The surface that this nanobody covers on the crAss001_48 related protein of Streptococcus equi is largely helical, with acidic and basic side chains set among leucines and a phenylalanine. Every structure and every gain or loss in binding described here comes from computation, with no measurement to confirm it.

Target sequence: MMFKKRIKDGKNHAIITGGAGYKTEDNKMKPHQKRFVEEYRQLTQRLSKLDKMLKKYAQGTLGFEPDCPIRLLQEQRRVMSEYVDILEARAKFEGVDLE

Starting nanobody: QVQLQESGGGLVQPGGSLRLSCSASGSTSRIRQTGWYRQALGKQRELVANILRPGSTFYIDSVKGRFTISRDNAKNMVYLQMNSLKPEDTAVYFCNAIARPGPYTVERAEYWGQGTQVTVSS

Co-folded model of the target and the binder:
């Protein structure tokens, strides 16, 4: 759980000290913004797993043979990377913190 | 690591034009997108324009039709052509880049230049 300690910008979130059991921080995000951040988190997680597999394949240390051509998985990585880029750009325009 | 440096700011009359330049050095092949932000006195920094690695460009509504972001990959430069400037465009303009440091990582690194002042005044 990430917590905001400072109220320097005038936001009146609880000053959360100690213990990781703080309430769901305040999260000033609207429901659709929370879904957007979750979409980004899931996409980056899946891309990280694909990257790890492709790295092992390139190093010859992958413990299985992929069921499809490796070049197709590389294309999937490329498309997912562009999607991540778009979500990061959307966050800038929509004022959403992806941290 | 990426280093960004802006140039091209200055004083201009309303209706005038300026071209801002952002020079990128270091691991520039790792950059996924570059953008311009601006911060007027007493205000929060706001996005102005963004260009993605494939070349797609996006703008906030208040600058559409007047500002153009572009990129020269050979020179590692990103530009902001600002036409029909208005007093409300007065701000410090910052170049920003998002990069991924490695070929098999989704981690992002964000870099900022130091800014260049644009003043639109009669």
């Amino acid at each position: 759980m990430m917590f905001k300690k400072r109220i320097k910008d005038g936001k009146n979130h609880a000053i959360i000290t100690g213990g990781a059991g703080y309430k769901t921080e305040d999260n000033k995000m609207k429901p659709h913004q929370k879904r957007f951040v979750e979409e980004y988190r899931q996409l980056t997680q899946r891309l990280s797993k694909l990257d790890k597999m492709l790295k092992k394949y390139a190093q010859g240390t992958l413990g299985f043979e992929p069921d499809c051509p490796i070049r197709l998985l590389q294309e999937q990585r490329r498309v997912m990377s562009e999607y991540v880029d778009i979500l990061e750009a959307r966050a800038k325009f929509e004022g959403v913190d992806l941290e | 690591q990426v280093q960004l440096q802006e140039s091209g700011g200055g004083l201009v009359q309303p209706g005038g034009s300026l071209r801002l330049s952002c020079s990128a050095s270091g691991s520039t092949s790792r950059i996924r997108q570059t953008g311009w932000y601006r911060q007027a006195l007493g205000k929060q920094r706001e996005l102005v324009a963004n260009i993605l690695r494939p070349g797609s460009t996006f703008y906030i509504d208040s600058v559409k039709g007047r500002f153009t972001i572009s990129r020269d990959n050979a020179k590692n430069m990103v530009y902001l052509q600002m036409n029909s400037l208005k007093p409300e465009d007065t701000a410090v303009y910052f170049c920003n880049a998002i990069a991924r440091p490695g070929p098999y990582t989704v981690e992002r690194a964000e870099y900022w230049g130091q800014g260049t002042q644009v003043t639109v005044s009669s």

Numbering runs sequentially along each chain, without an antibody scheme. At the start, binder Arg32 in CDR1 and Arg100 in CDR3 form salt bridges with target Asp85. Binder Leu47, Asn50, Phe58 and Ile60 gather around target Phe93, while binder Tyr104 and Val106 lie along the target helix from Leu47 to Lys55. Each mutant is built on and compared with the template, the best design so far.

Changing leucine 52 to phenylalanine and arginine 100 to proline gives a mutant that ranks far worse. Binder Leu52 only grazes target Asp85, Ile86 and Ala89 in the template, whereas Arg100 pairs with that aspartate. The mutant cannot be placed reliably on the target. Proline removes a charge and constrains the loop, a plausible cause, although the bulkier phenylalanine may contribute.

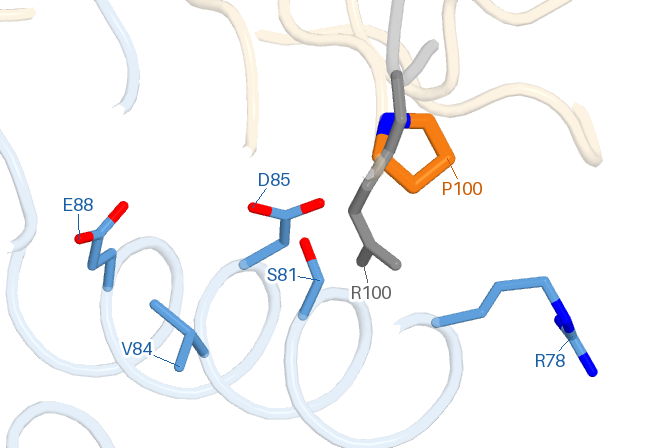
Arginine 100 to proline near target Ser81, Asp85 and Glu88, with the old side chain gray, the new one orange and target residues blue. The close-ups each come from a single predicted structure, whose polar contacts are dashed; the text counts only contacts that most of the models share.

With proline 101 to leucine and arginine 108 to lysine, the nanobody is predicted to bind better. Binder Leu101 rests against target Ile15, where proline had no lasting partner. Binder Arg108 had reached target Tyr40 and Glu99; the lysine instead forms a salt bridge with target Glu88 and a main-chain hydrogen bond with target Ile16. As the nanobody resettles, its Arg100 moves from target Asp85 to Asp51. Added nonpolar contact and a wider spread of charge pairs may both help. This mutant becomes the template.

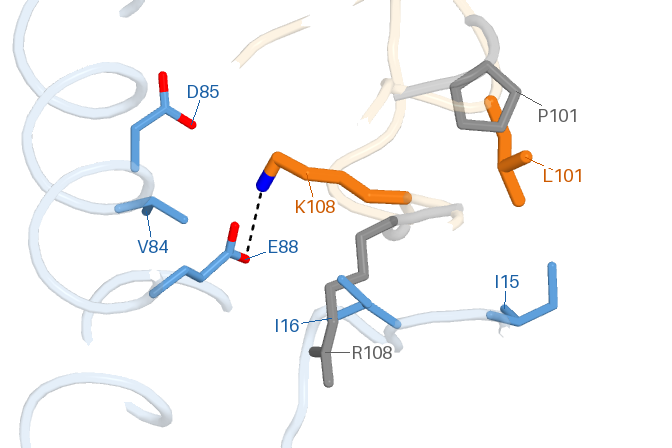
Arginine 108 to lysine and proline 101 to leucine near target Ile15, Ile16 and Glu88, with the old binder superimposed on the new pose.

A mutant combining arginine 53 to alanine, proline 54 to glycine, phenylalanine 58 to asparagine and isoleucine 98 to asparagine is predicted to bind more tightly. Binder position 98 trades packing against target Phe3 and Ile16 for a hydrogen bond to target Lys92, a natural donor for an amide oxygen. Binder Asn58 still meets target Phe93. Binder Gly54 eases away from target Glu82, and Ala53 brushes target Asp85. These smaller residues may let CDR2 settle, since its Leu52 now presses on target Asp85 and Ala89. All four mutations pass into the template, their separate effects unknown.

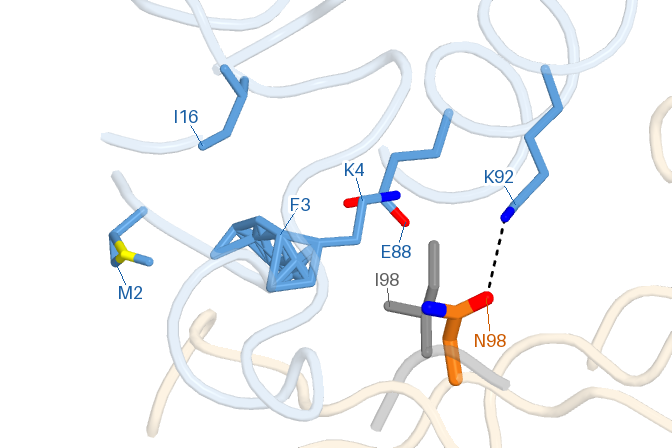
Isoleucine 98 to asparagine, with target Phe3, Ile16, Glu88 and Lys92.

The modelled interface deteriorates sharply with tyrosine 59 to phenylalanine and tyrosine 104 to arginine. Either ring at binder position 59 only skims target Phe93. Binder Tyr104, however, lies against target Leu54 and Lys55, and arginine leaves that patch for target Asp51 as the pose changes. A flat ring probably suits these aliphatic chains better than a cation placed beside a lysine.

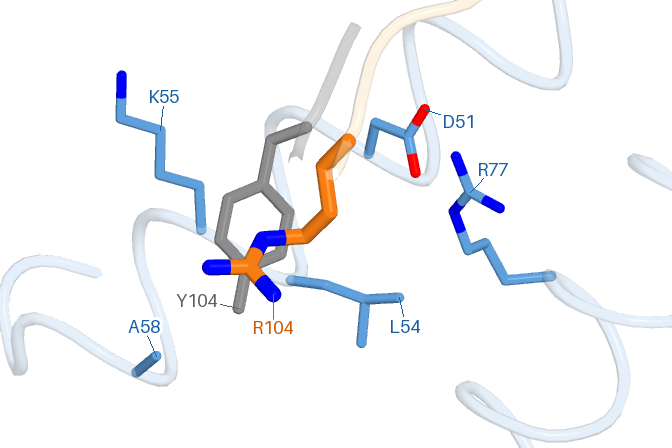
Tyrosine 104 to arginine beside target Asp51, Leu54 and Lys55.

Pairing arginine 32 to leucine with lysine 108 to tyrosine yields a nanobody predicted to bind much more weakly. The template residues form salt bridges with target Asp85 and Glu88, respectively. Neither replacement is charged, which may explain why no dependable binding mode emerges.

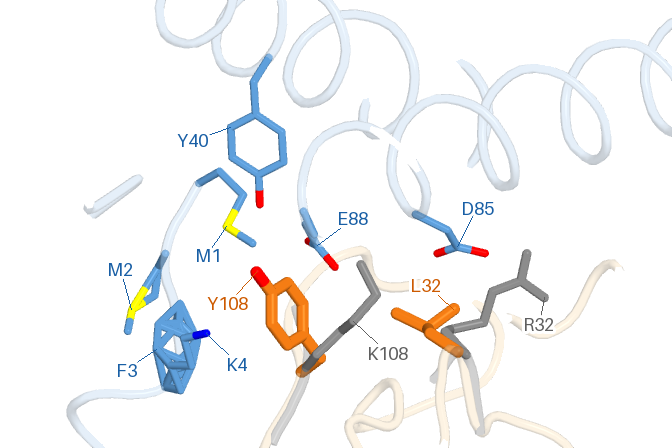
Lysine 108 to tyrosine and arginine 32 to leucine, superimposed on the template pose near target Tyr40, Asp85 and Glu88.

Together, arginine 32 to serine, glutamine 33 to glutamate, leucine 52 to phenylalanine and tyrosine 104 to histidine rank far worse. The mutant's placement is uncertain, so only the old contacts offer clues. The mutations remove the bridge to target Asp85, alter the leucine packed beside it and shrink the ring covering target Leu54 and Lys55. Any of these could matter.

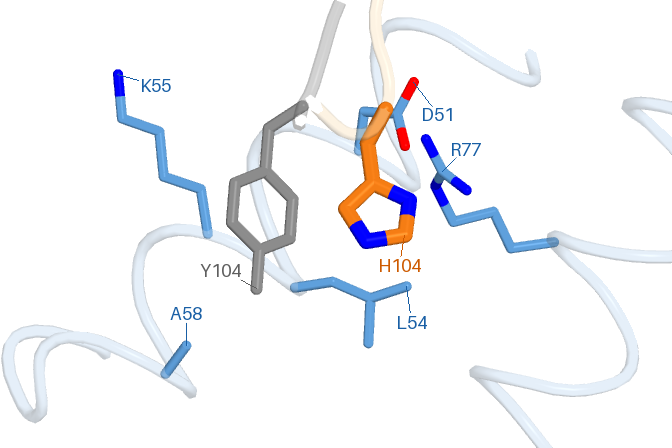
Tyrosine 104 to histidine, overlaid on the template pose beside target Leu54 and Lys55.

The mutant carrying arginine 32 to glutamate, asparagine 50 to alanine, arginine 100 to glutamine and alanine 109 to isoleucine is predicted to bind far worse. It finds no convincing pose. Target Asp85 and Asp51 lose their arginine partners, and binder Glu32 would probably repel the former. Alanine also offers target Phe93 less surface, while binder position 109 has no stable contact to lose.

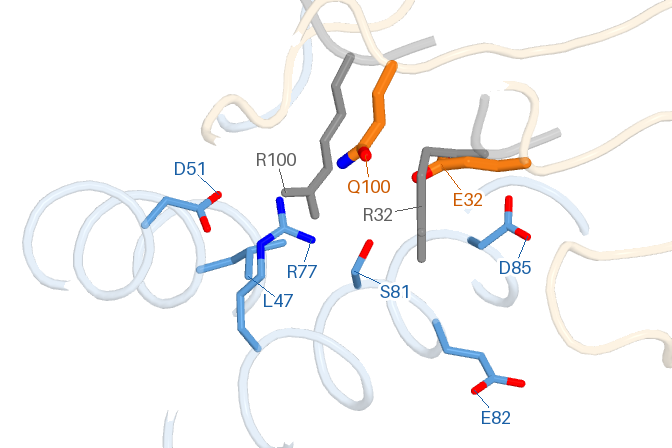
Arginine 32 to glutamate and arginine 100 to glutamine, with target Asp51, Arg77, Ser81 and Asp85.

After arginine 32 to tyrosine and valine 106 to histidine, the modelled interface deteriorates greatly. Binder Tyr32 stays against target Asp85 and hydrogen-bonds to target Glu88, but supplies no salt bridge. Binder Val106 had fitted against target Leu47 and Ser48; the larger, more polar histidine meets target Thr44 in a displaced pose. The new contacts apparently fail to repay the old.

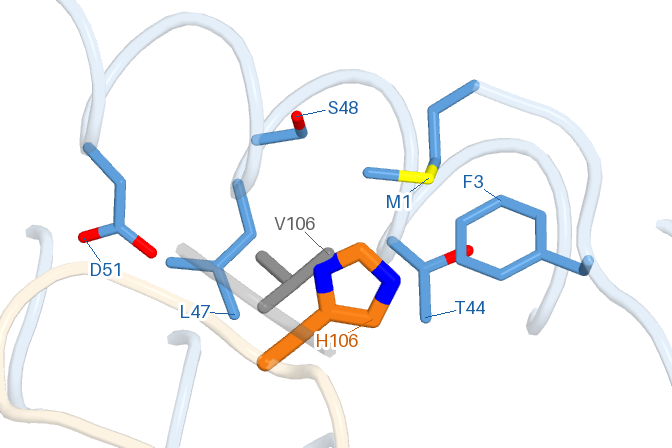
Valine 106 to histidine near target Thr44, Leu47 and Ser48.

Mutating arginine 100 to lysine and tyrosine 104 to isoleucine produces a design that ranks far worse. Binder Arg100 links target Asp51 and Ser81, despite the nearby positive charge of target Arg77, whereas lysine turns to target Glu88. Binder Ile104 moves to target Leu47, and binder Val106 loses its seat there. Keeping charge and hydrophobicity thus seems insufficient when side-chain shapes change.

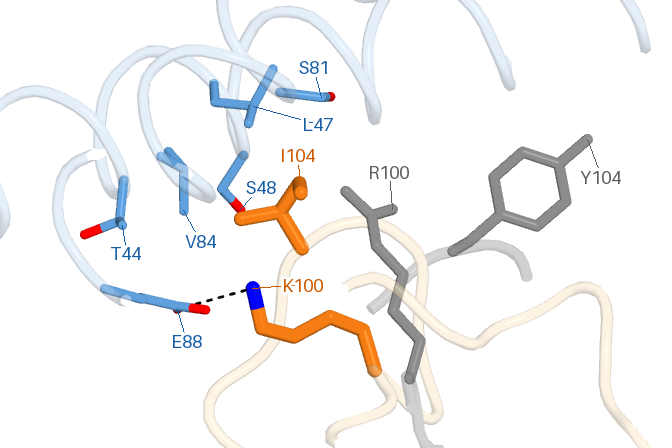
Tyrosine 104 to isoleucine and arginine 100 to lysine near target Leu47, Ser81 and Glu88, with the old binder superimposed on the new pose.

Asparagine 50 to leucine with asparagine 96 to serine leaves predicted binding about the same. Binder Leu50 keeps target Phe93 and adds target Ala89, while binder position 96 gives up a marginal contact with target Lys92. The hydrogen bond to that lysine passes from binder Asn98 to Gln33, and binder Arg100 releases target Ser81. Gains and losses may cancel, and the template is kept.

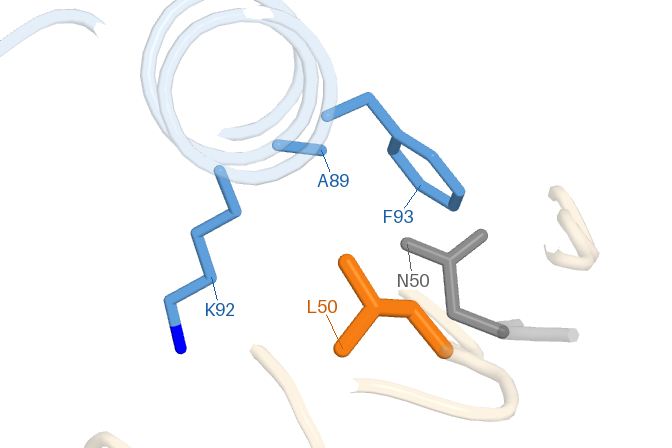
Asparagine 50 to leucine beside target Ala89, Lys92 and Phe93.

A nanobody with arginine 32 to lysine and tyrosine 104 to histidine is predicted to bind far more weakly. Binder Lys32 still touches target Asp85 but forms no salt bridge, perhaps because it lacks arginine's reach and forked tip. Binder His104 leaves target Leu54 and Lys55 and merely skirts target Asp51 and Arg77. In the altered pose, binder Leu52 also loses some packing.

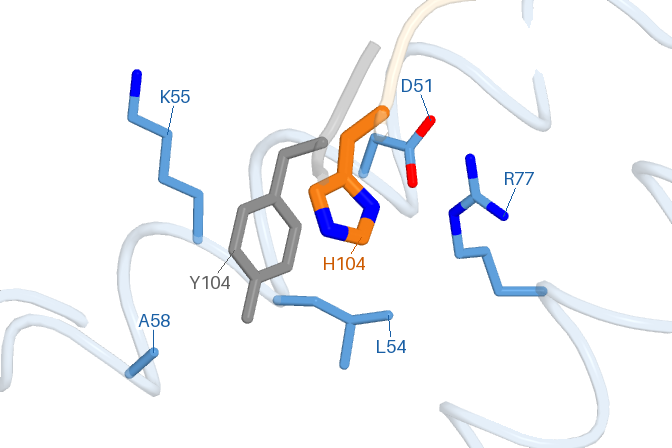
Tyrosine 104 to histidine, with target Asp51, Leu54, Lys55 and Arg77.

The combination of asparagine 50 to threonine, tyrosine 104 to tryptophan, glutamate 107 to leucine and alanine 109 to proline ranks much worse. Binder Thr50 retains target Phe93, and binder positions 107 and 109 remain without steady partners. Tryptophan covers target Lys55 but misses Leu54, and binder Glu110 loses its salt bridge to target Lys92. Either the larger ring or the proline could be distorting CDR3.

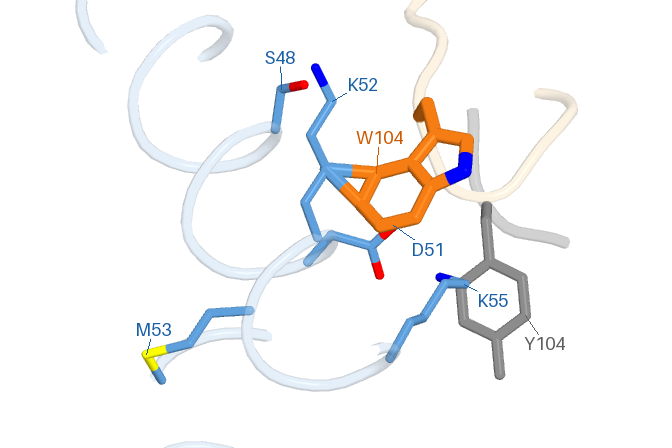
Tyrosine 104 to tryptophan near target Asp51, Lys52 and Lys55, with the old binder overlaid on the new pose.

With asparagine 50 to serine and tyrosine 59 to leucine, the mutant is predicted to bind worse. The shorter serine scarcely reaches target Phe93, and binder position 59 stays peripheral. Binder Gln33 replaces Asn98 as the partner of target Lys92, but that exchange also occurs in the neutral Leu50 mutant, so thinner packing on the phenylalanine is the likelier cause.

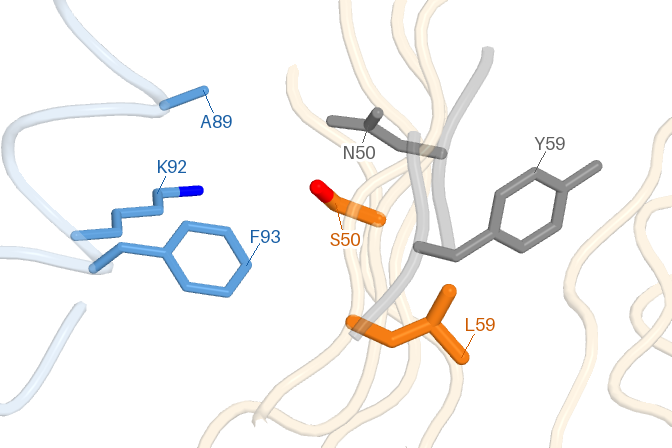
Asparagine 50 to serine and tyrosine 59 to leucine near target Ala89, Lys92 and Phe93.

The design ranks about the same after glycine 54 to alanine, tyrosine 59 to phenylalanine, glutamate 107 to asparagine and glutamate 110 to threonine. The methyl group of binder Ala54 meets target Glu82, while binder Thr110 cannot keep the salt bridge to target Lys92. That bridge appears dispensable, or its loss is offset. The template stays unchanged.

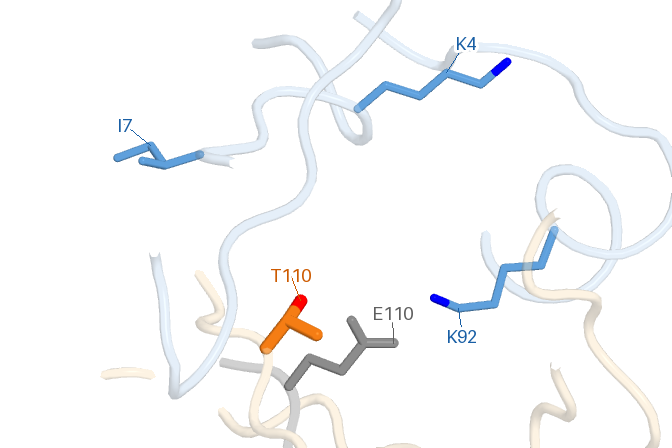
Glutamate 110 to threonine, with target Lys4, Ile7 and Lys92.

Introducing arginine 32 to threonine and leucine 52 to proline makes the modelled interface deteriorate severely. Threonine touches target Asp85 without balancing its charge, and proline abandons target Asp85, Ile86 and Ala89. Binder Asn50 and Asn98 also lose their partners, suggesting a wider loosening that new contact between binder Trp112 and target Asn12 cannot repair.

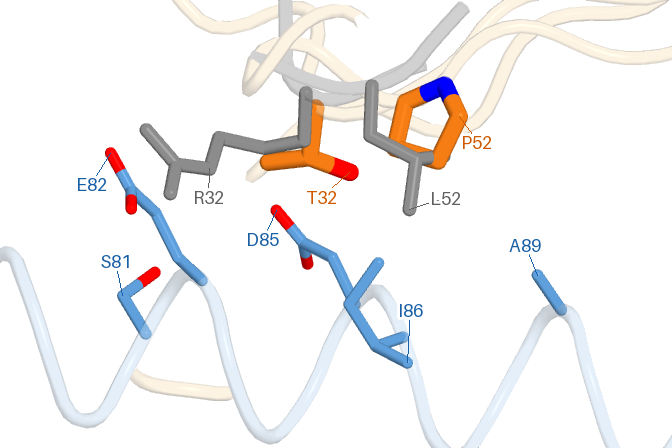
Arginine 32 to threonine and leucine 52 to proline beside target Asp85, Ile86 and Ala89.

Reverting asparagine 98 to isoleucine and lysine 108 to arginine gives a mutant predicted to bind more weakly. Isoleucine's side chain cannot hydrogen-bond to target Lys92. Binder Arg108 keeps the bridge to target Glu88 and reaches target Tyr40, but the nanobody moves, separating its Leu52 from target Asp85 and its Arg100 from target Ser81. The cost may lie in the missing amide or in this rearrangement.

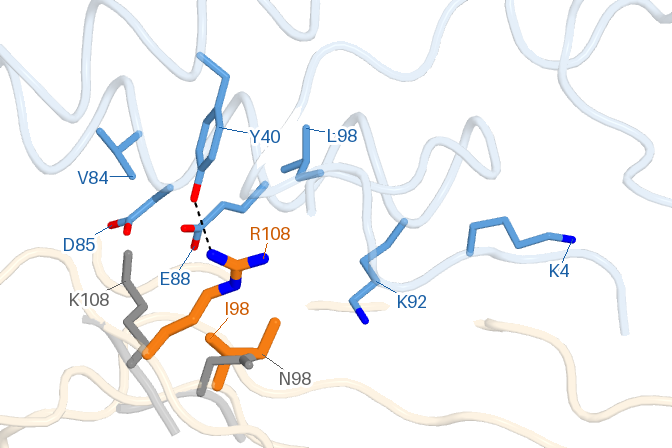
Lysine 108 to arginine and asparagine 98 to isoleucine near target Tyr40, Glu88 and Lys92.

The best design overall is the template carrying arginine 53 to alanine, proline 54 to glycine, phenylalanine 58 to asparagine, isoleucine 98 to asparagine, proline 101 to leucine and arginine 108 to lysine. It is predicted to bind far better than the starting nanobody, and its interface is modelled with confidence.

Final nanobody: QVQLQESGGGLVQPGGSLRLSCSASGSTSRIRQTGWYRQALGKQRELVANILAGGSTNYIDSVKGRFTISRDNAKNMVYLQMNSLKPEDTAVYFCNANARLGPYTVEKAEYWGQGTQVTVSS

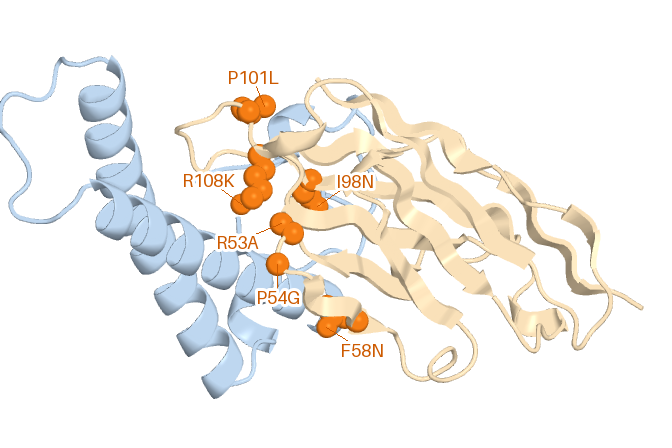
The whole final complex, with the target pale blue, the binder pale orange and side chains that differ from the start as orange spheres.

The predictions favor a binder that meets the target's acids with well-placed cations: Arg32 for target Asp85, Arg100 for target Asp51 and Lys108 for target Glu88. They also favor closely fitted packing, with Tyr104 on target Leu54 and Lys55, compact Val106 on target Leu47 and Ser48, and Leu52 on target Asp85, Ile86 and Ala89, followed by small residues at binder positions 53 and 54. Binder Leu47, Asn50, Asn58 and Ile60 enclose target Phe93, and binder Asn98 gives target Lys92 a polar partner.

Binder position 50 appears to accept leucine, and positions 96, 107 and 110 allow some change. The predictions argue against replacing binder Arg32, Leu52, Arg100 or Tyr104, even with similar residues, and more tentatively against shortening position 50. Because every mutant carries several mutations, these preferences are inferred from combinations, and none is established for one residue alone.